# Reshaping a minibinder's interface with HapK

The target is the REDY-like protein HapK from Hyphomicrobiales.

Target sequence: MHKMYVMYNLKPGVTMEQYRLWSKEIDQRITPGQPGMIRFEIYEMLGSETGGEPFLQIVEDIEVEDFDAWMETTRQQGMAYVESTLPSLIDESSRKIMYGKRIVADLPHGSRPPVPSLGFK

Starting minibinder sequence: SKEMLKKIEKLADEAGEMLKEEVKKMEDPDLENEDFGRAFAFKVIFNNPVIKSFTEDELELFLSVFMDKFYVYAEPAVKEMKKRNQ

Modelled complex:
């Protein structure tokens, strides 16, 4: 299991409104259902610690079974409409992809929040 | 508004005429797949200055109107493909 981050700026002249709609109607309709995809979350970055613009406008927060297999899946027919439309949206020179493994701590309380009480006694 | 809806309906029909022309150029257009229709609609959005200036709600309405009529726009090409497969 691999953690992935895909990060980029939008192409000049593309609005965040256009991107949000594309993300909802193309990317998030197709990508989560593809082989090897575990979790697919998209973030519009709002700013930086210093109050200025974020380093990159979009962060894709992804978890896949295997990175190399996933990169191959992106070249297959099931991803064609995502991959064929993406170049119209993003500044390709800004695009960065990294992958890695989760660092897990064995904590006394675990890494999950407590289950909320549902009012049962 | 009423005026915005009429404008969007006109733009969606114009996009539908563009779809009909583009499909004629394709050997095997994926006309039974709504993802094809959505991808085409985004091609229109990014290349039409009026639509490109829309708010998110207006873009969503344009996409909805276009997709509600996608099969109407695609019908001539679907009939031609069905005829060839007989």
């Amino acid at each position: 299991m691999h953690k992935m981050y895909v990060m980029y700026n939008l192409k000049p002249g593309v609005t965040m409104e256009q991107y949000r709609l594309w993300s909802k109607e193309i990317d998030q309709r197709i990508t989560p259902g593809q082989p090897g995809m575990i979790r697919f979350e998209i973030y519009e970055m709002l700013g930086s610690e210093t109050g200025g613009e974020p380093f990159l406008q979009i962060v894709e927060d992804i978890e896949v079974e295997d990175f190399d297999a996933w990169m191959e899946t992106t070249r297959q027919q099931g991803m064609a409409y995502v991959e064929s439309t993406l170049p119209s949206l993003i500044d390709e020179s800004s695009r960065k992809i990294m992958y890695g493994k989760r660092i897990v701590a064995d904590l006394p309380h675990g890494s999950r929040p407590p289950v909320p009480s549902l009012g049962f006694k | 508004s009423k005026e915005m809806l009429k404008k969007i309906e006109k733009l969606a029909d114009e996009a539908g005429e563009m779809l009909k022309e583009e499909v004629k150029k394709m050997e095997d257009p994926d006309l039974e797949n709504e993802d094809f229709g959505r991808a085409f609609a985004f091609k229109v959005i990014f290349n039409n200055p009026v639509i490109k200036s829309f708010t998110e709600d207006e873009l969503e309405l344009f996409l909805s109107v276009f997709m509600d009529k996608f099969y109407v726009y695609a019908e001539p090409a679907v009939k031609e493909m069905k005829k060839r497969n007989q």

All the complexes described here were modeled, and the binding outcomes are predictions drawn from those models, not measurements.

## The binder around target Y81 and L21

The first variant, N33Y+L63H, had much weaker predicted binding than the starting design. Binder L63, on helix 4, had rested against target L21 and E25, while loop residue N33 only grazed target Y81. A polar histidine may suit that leucine contact poorly, but the variant could not be placed reliably on the target, and neither swap was tested alone.

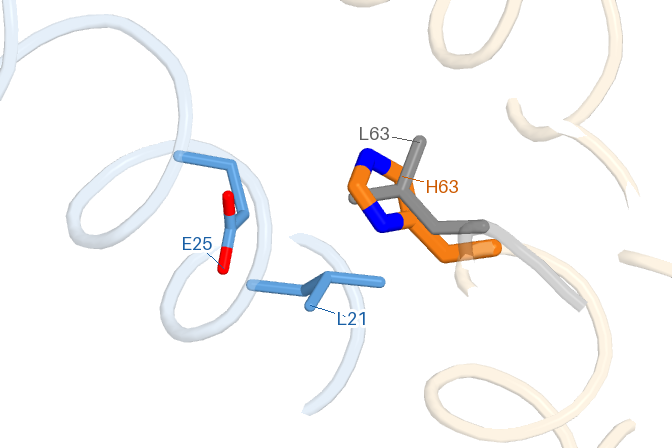
L63H beside target L21 and E25, with the old side chain in gray, the new one in orange and target residues in blue. Only one of the repeated predictions is pictured each time, with dashes for its possible hydrogen bonds; the discussion ignores those that don't recur across predictions.

A39P also made a much poorer predicted binder. The alanine, on binder helix 2, had sat against target Y81, and with proline no dependable bound arrangement emerged. Proline lacks the backbone NH needed for helical hydrogen bonding, so it probably distorted this helix.

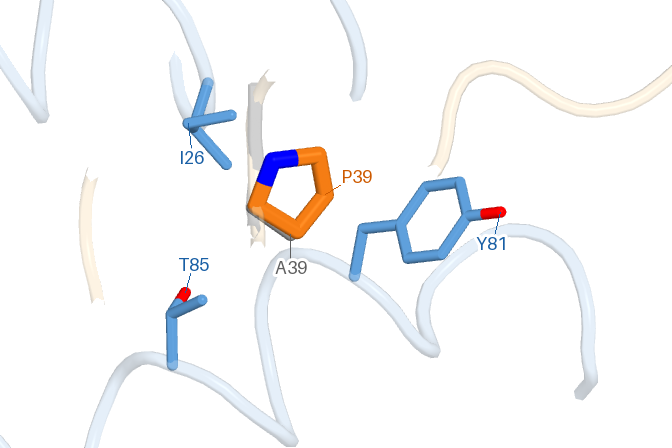
A39P with target I26, Y81 and T85.

With F36P+A39M, predicted binding was far weaker. Both original helix 2 residues had touched target Y81, and the new complex was too uncertain to interpret. The lost aromatic ring, a proline in the helix or crowding by methionine could each have contributed.

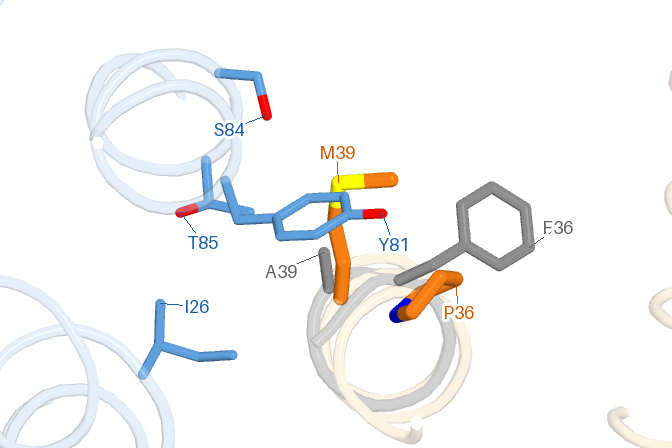
F36P+A39M with target I26, Y81, S84 and T85.

D35P, on the same helix, greatly weakened predicted binding. The aspartate had lain against target I30 and Y81, whereas proline reached only Y81. Binder N33 settled against that tyrosine, but binder D30 lost its hydrogen bond to it. The new contact apparently could not make up for those losses.

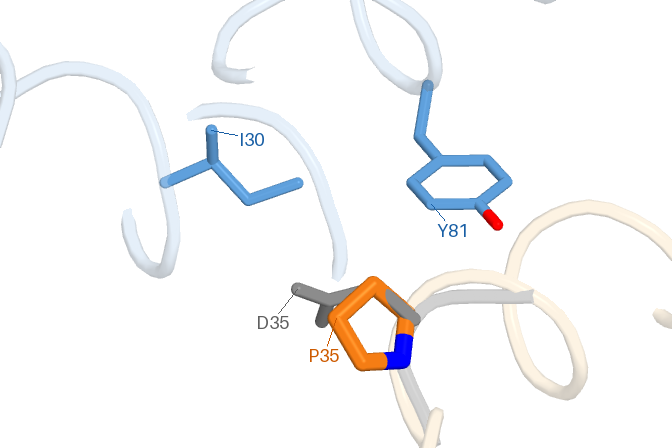
D35P beside target I30 and Y81.

D30E+A39E+L59I was a far poorer predicted binder. It lengthened the loop residue that hydrogen-bonded to target Y81, put a charge where alanine had met that ring, and reshaped a helix 4 contact with target E17 and Q18. Burying glutamate is usually costly, but without a trustworthy model the cause remained open. The starting sequence was still the working design.

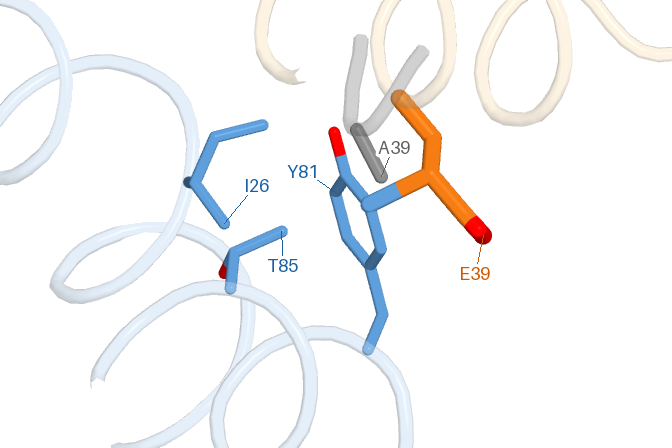
A39E with target I26, Y81 and T85.

## Helices 2 and 3 and the loop near target E17

G16A+R38K+K52T gave stronger predicted binding and became the working design. Binder R38 had lain across target E25, I26 and R29. Lysine kept the I26 contact and formed a salt bridge with E25, though it too sat near the positive R29. On helix 3, T52 gave up the hydrogen bond from K52 to the backbone of target G13, and position 16 on helix 1 had no lasting target contact either way. The salt bridge is a plausible source of the gain, but no variant separated the three swaps.

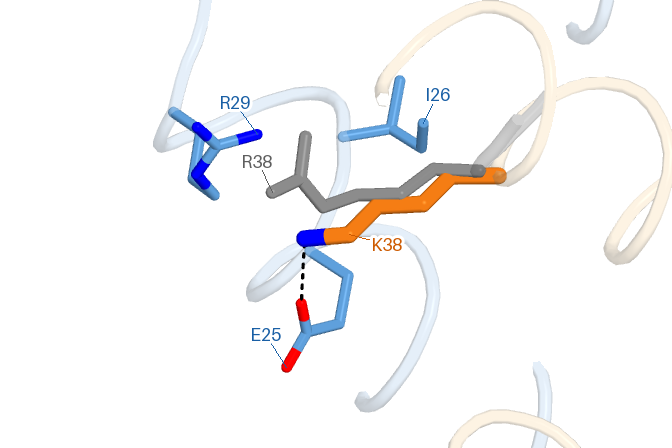
R38K with target E25, I26 and R29.

Predicted binding was weaker after F54K. Phenylalanine and lysine alike only brushed target E17 from this binder loop, so the contacts did not explain the result.

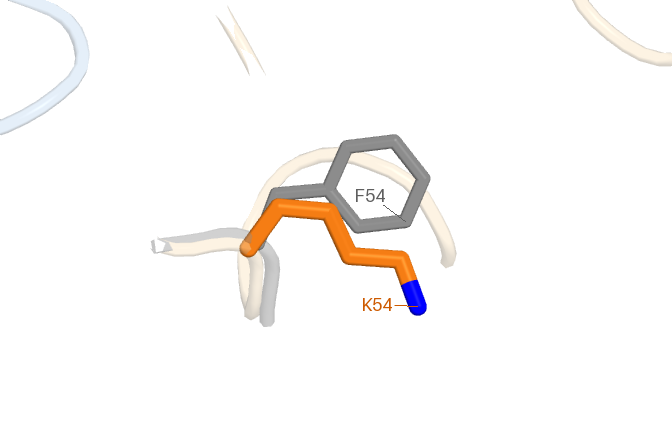
F54K, with no target residue near enough to be drawn.

K38H produced a poorer predicted binder. Histidine still leaned on target I26 and relieved the like-charge pairing with R29, but the salt bridge to E25 was gone. This single swap suggested that pairing with E25 was worth more than escaping repulsion from R29.

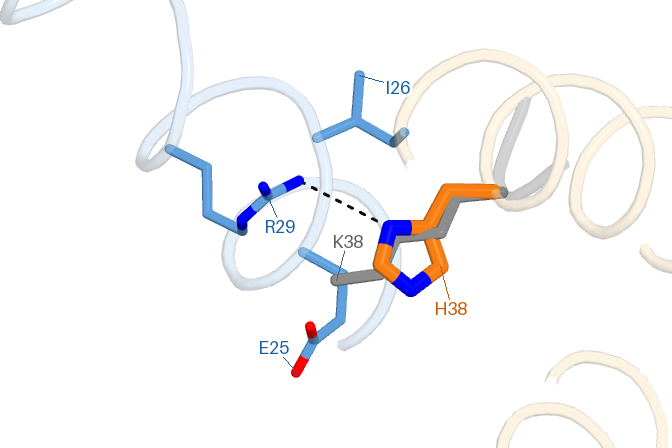
K38H with target E25, I26 and R29.

For F36L+I51L+F54N, predicted binding was much weaker. Binder F36 had rested on target Y81, while I51 and F54 had only skimmed target Q18 and E17, respectively. No reliable complex was obtained. Removing two aromatic rings may have disturbed the interface or the binder's own fold.

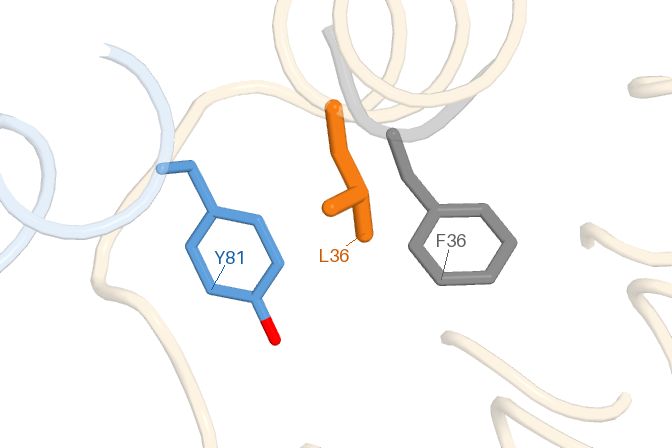
F36L beside target Y81.

D35W+K38W+F54N likewise made a much poorer predicted binder. It removed the salt bridges from binder D35 to target R29 and from binder K38 to target E25, and the variant's placement became uncertain. Two tryptophans about a helical turn apart may have been too bulky, although the loop swap, shared with the previous variant, could also have been responsible.

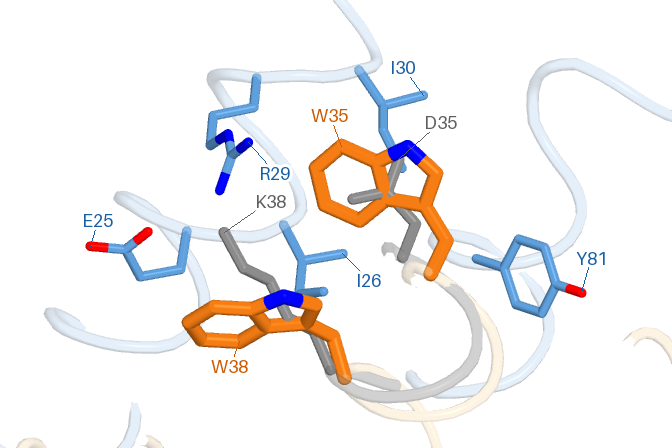
D35W+K38W with target E25, I26, R29, I30 and Y81.

## The surface around target Q18 and W22

F42L+K43T+F46L, all on helix 2, weakened predicted binding. Binder F42 had spanned target L21, W22, E25 and I26. Leucine kept only W22 of these and shifted toward T85 and L89. At binder position 46, leucine retained target V14, Q18, S88 and L89 but lost W22, and T43 dropped the lysine's faint contacts. Elsewhere, binder K38 gained a hydrogen bond to the backbone of target E25, while the backbone of binder I45 lost one to target Q18. The smaller leucines probably covered this largely hydrophobic surface less well.

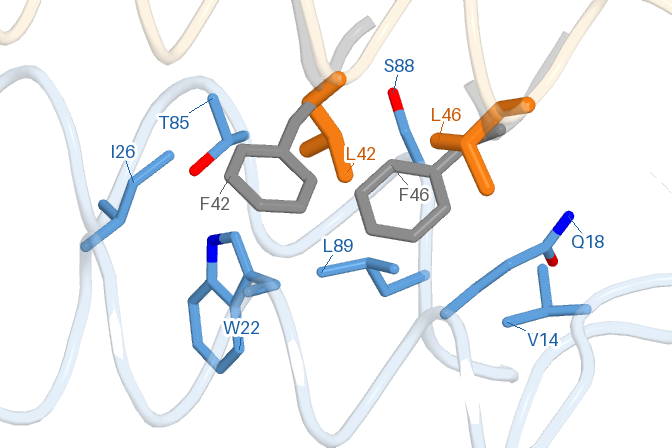
F42L+F46L with target V14, Q18, W22, I26, T85, S88 and L89.

Much weaker predicted binding followed F42Y+E60N. The first swap added a hydroxyl to a ring lodged among mostly nonpolar target residues. The second removed a helix 4 glutamate that touched target L21 and formed a salt bridge with K24. Either could have been costly, and the model was too uncertain to tell which.

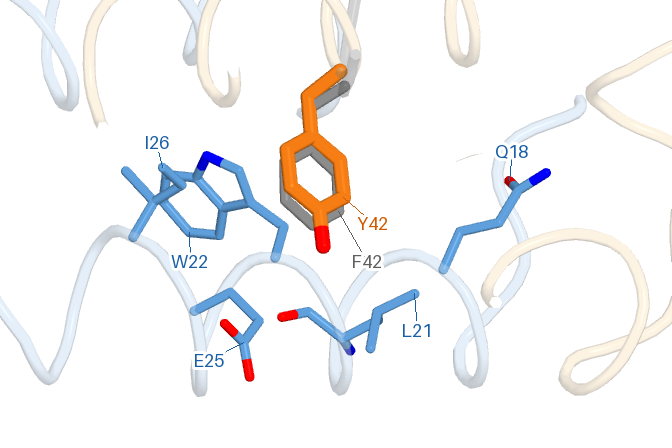
F42Y with target Q18, L21, W22, E25 and I26.

I51F, on helix 3, made a better predicted binder and was carried forward. Isoleucine had scarcely reached target Q18, whereas F51 hydrogen-bonded to it through its backbone, and the backbone of binder I45 ceased to do so. Binder E60 also lost its salt bridge with target K24 and sat near the negative E25. Since the new bond did not involve the ring, phenylalanine may have helped indirectly by adjusting how helix 3 sat.

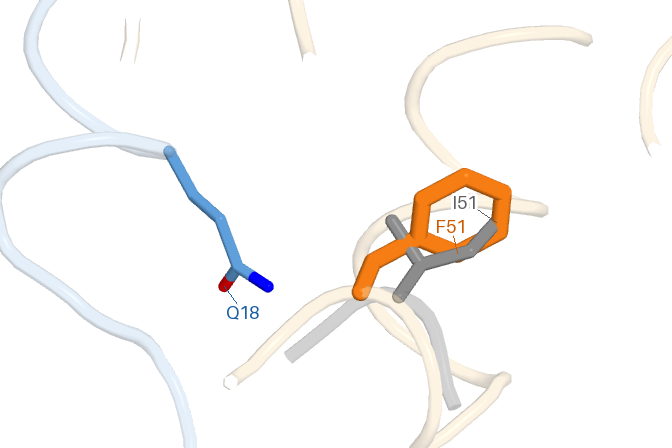
I51F beside target Q18.

With A39L+F46L+E56A, predicted binding was weaker. Binder L39 still met target Y81, though binder D30 no longer lay against it, and L46 again failed to reach target W22. On helix 4, alanine erased the salt bridges from E56 to target R20 and K24, while binder E60 regained its own with K24. Lost aromatic contact and lost charge pairing were both plausible causes.

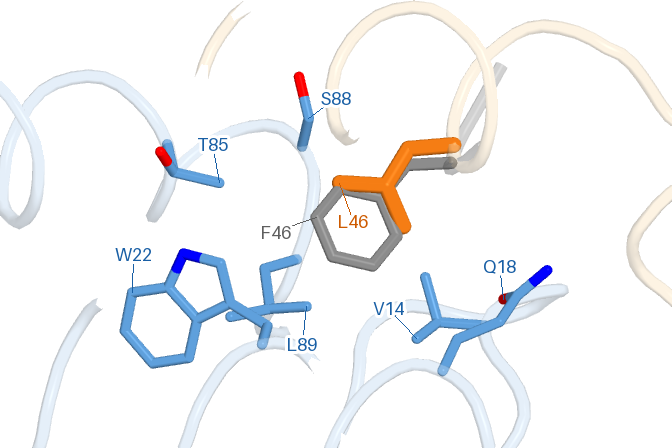
F46L with target V14, Q18, W22, T85, S88 and L89.

The helix 2 swap I45Y gave a poorer predicted binder. Isoleucine had rested on target Q18, but tyrosine lay against L21 instead. Binder F46 lost touch with target W22, and the backbone bond from binder F51 to Q18 disappeared. The larger side chain seems to have unsettled its neighbors.

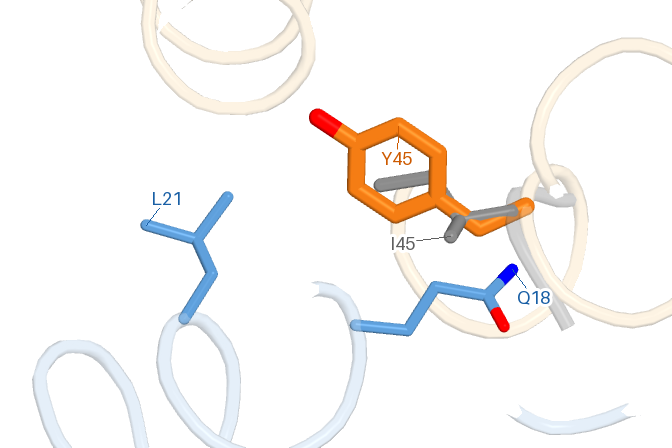
I45Y with target Q18 and L21.

## The patch formed by target I26, R29, I30 and Y81

E34Q+D35Y strengthened predicted binding, and both swaps entered the working design. Each of these helix 2 acids had formed a salt bridge with target R29. Afterward, Q34 had no persistent target contact, while Y35 spread across target I26, R29, I30 and Y81. Broad contact from the ring probably outweighed the lost charge pairs, though a contribution from E34Q could not be excluded.

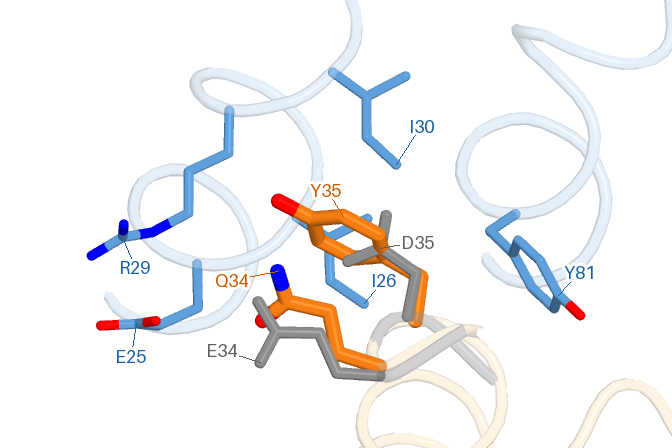
E34Q+D35Y with target E25, I26, R29, I30 and Y81.

Y35I left predicted binding far weaker. Isoleucine touched only target Y81, binder D30 lost its hydrogen bond to that residue, and binder K38 came away from target I26. Hydrophobicity alone was evidently not enough, and the tyrosine's reach and flat shape likely mattered.

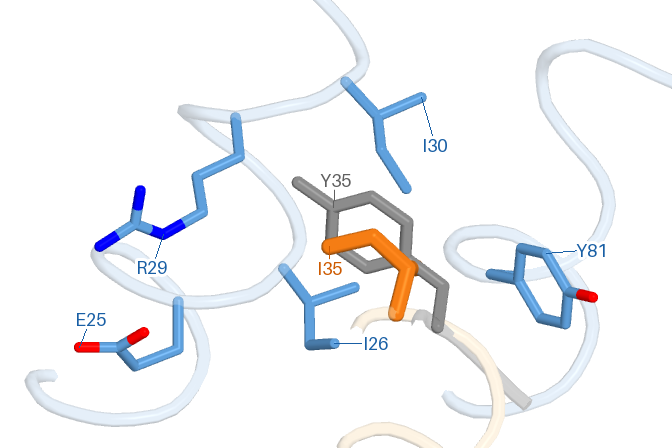
Y35I with target E25, I26, R29, I30 and Y81.

Y35N+A39I+F46Y was a poorer predicted binder than the working design. Binder N35 kept only target Y81, and Y46 held target S88 and L89 but lost V14, Q18 and W22. Binder I39 added a contact with target T85, and binder N33 came against Y81 as F36 left it. These gains apparently did not offset the narrower coverage at positions 35 and 46.

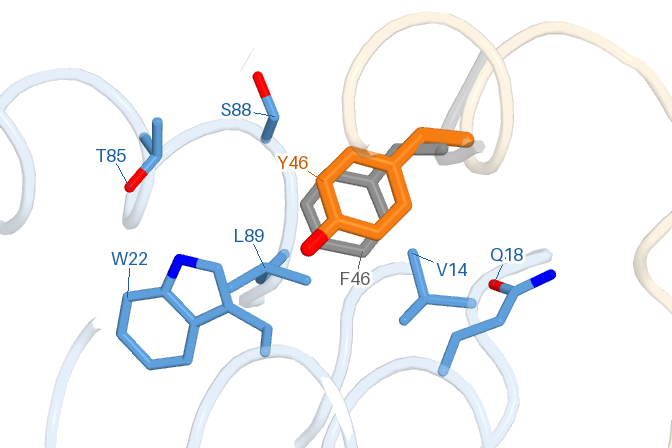
F46Y with target V14, Q18, W22, T85, S88 and L89.

## The interface as a whole

The best design overall carried G16A+E34Q+D35Y+R38K+I51F+K52T. Its predicted binding was much stronger than that of the starting design, and its interface was modeled with confidence.

Final sequence: SKEMLKKIEKLADEAAEMLKEEVKKMEDPDLENQYFGKAFAFKVIFNNPVFTSFTEDELELFLSVFMDKFYVYAEPAVKEMKKRNQ

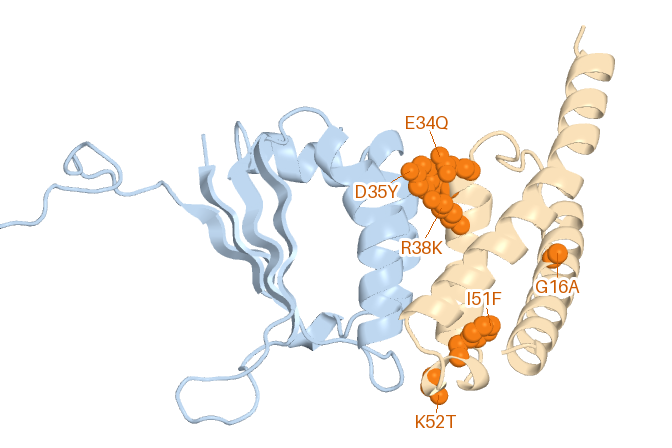
The whole final complex, with the target in pale blue, the binder in pale orange and side chains that differ from the start as orange spheres.

The predictions favor a binder whose helix 2 lays aromatic rings along HapK: tyrosine at 35 over target I26, R29, I30 and Y81, and phenylalanines at 42 and 46 around target W22. They also favor lysine at binder position 38 to pair with target E25, and isoleucine at 45 and phenylalanine at 51 near target Q18. Binder D30, F36 and the small A39 surround target Y81, while helix 4 supplies an acidic E56 for target R20 and K24 and leucines at 59 and 63. The case for keeping these, and F42 and F46, rests mostly on combined swaps.

The predictions argue against proline in helix 2, short side chains at 35, histidine at 38, tyrosine at 45 and lysine at 54. Less certainly, they also disfavor enlarging A39 or exchanging the central phenylalanines for leucine or tyrosine.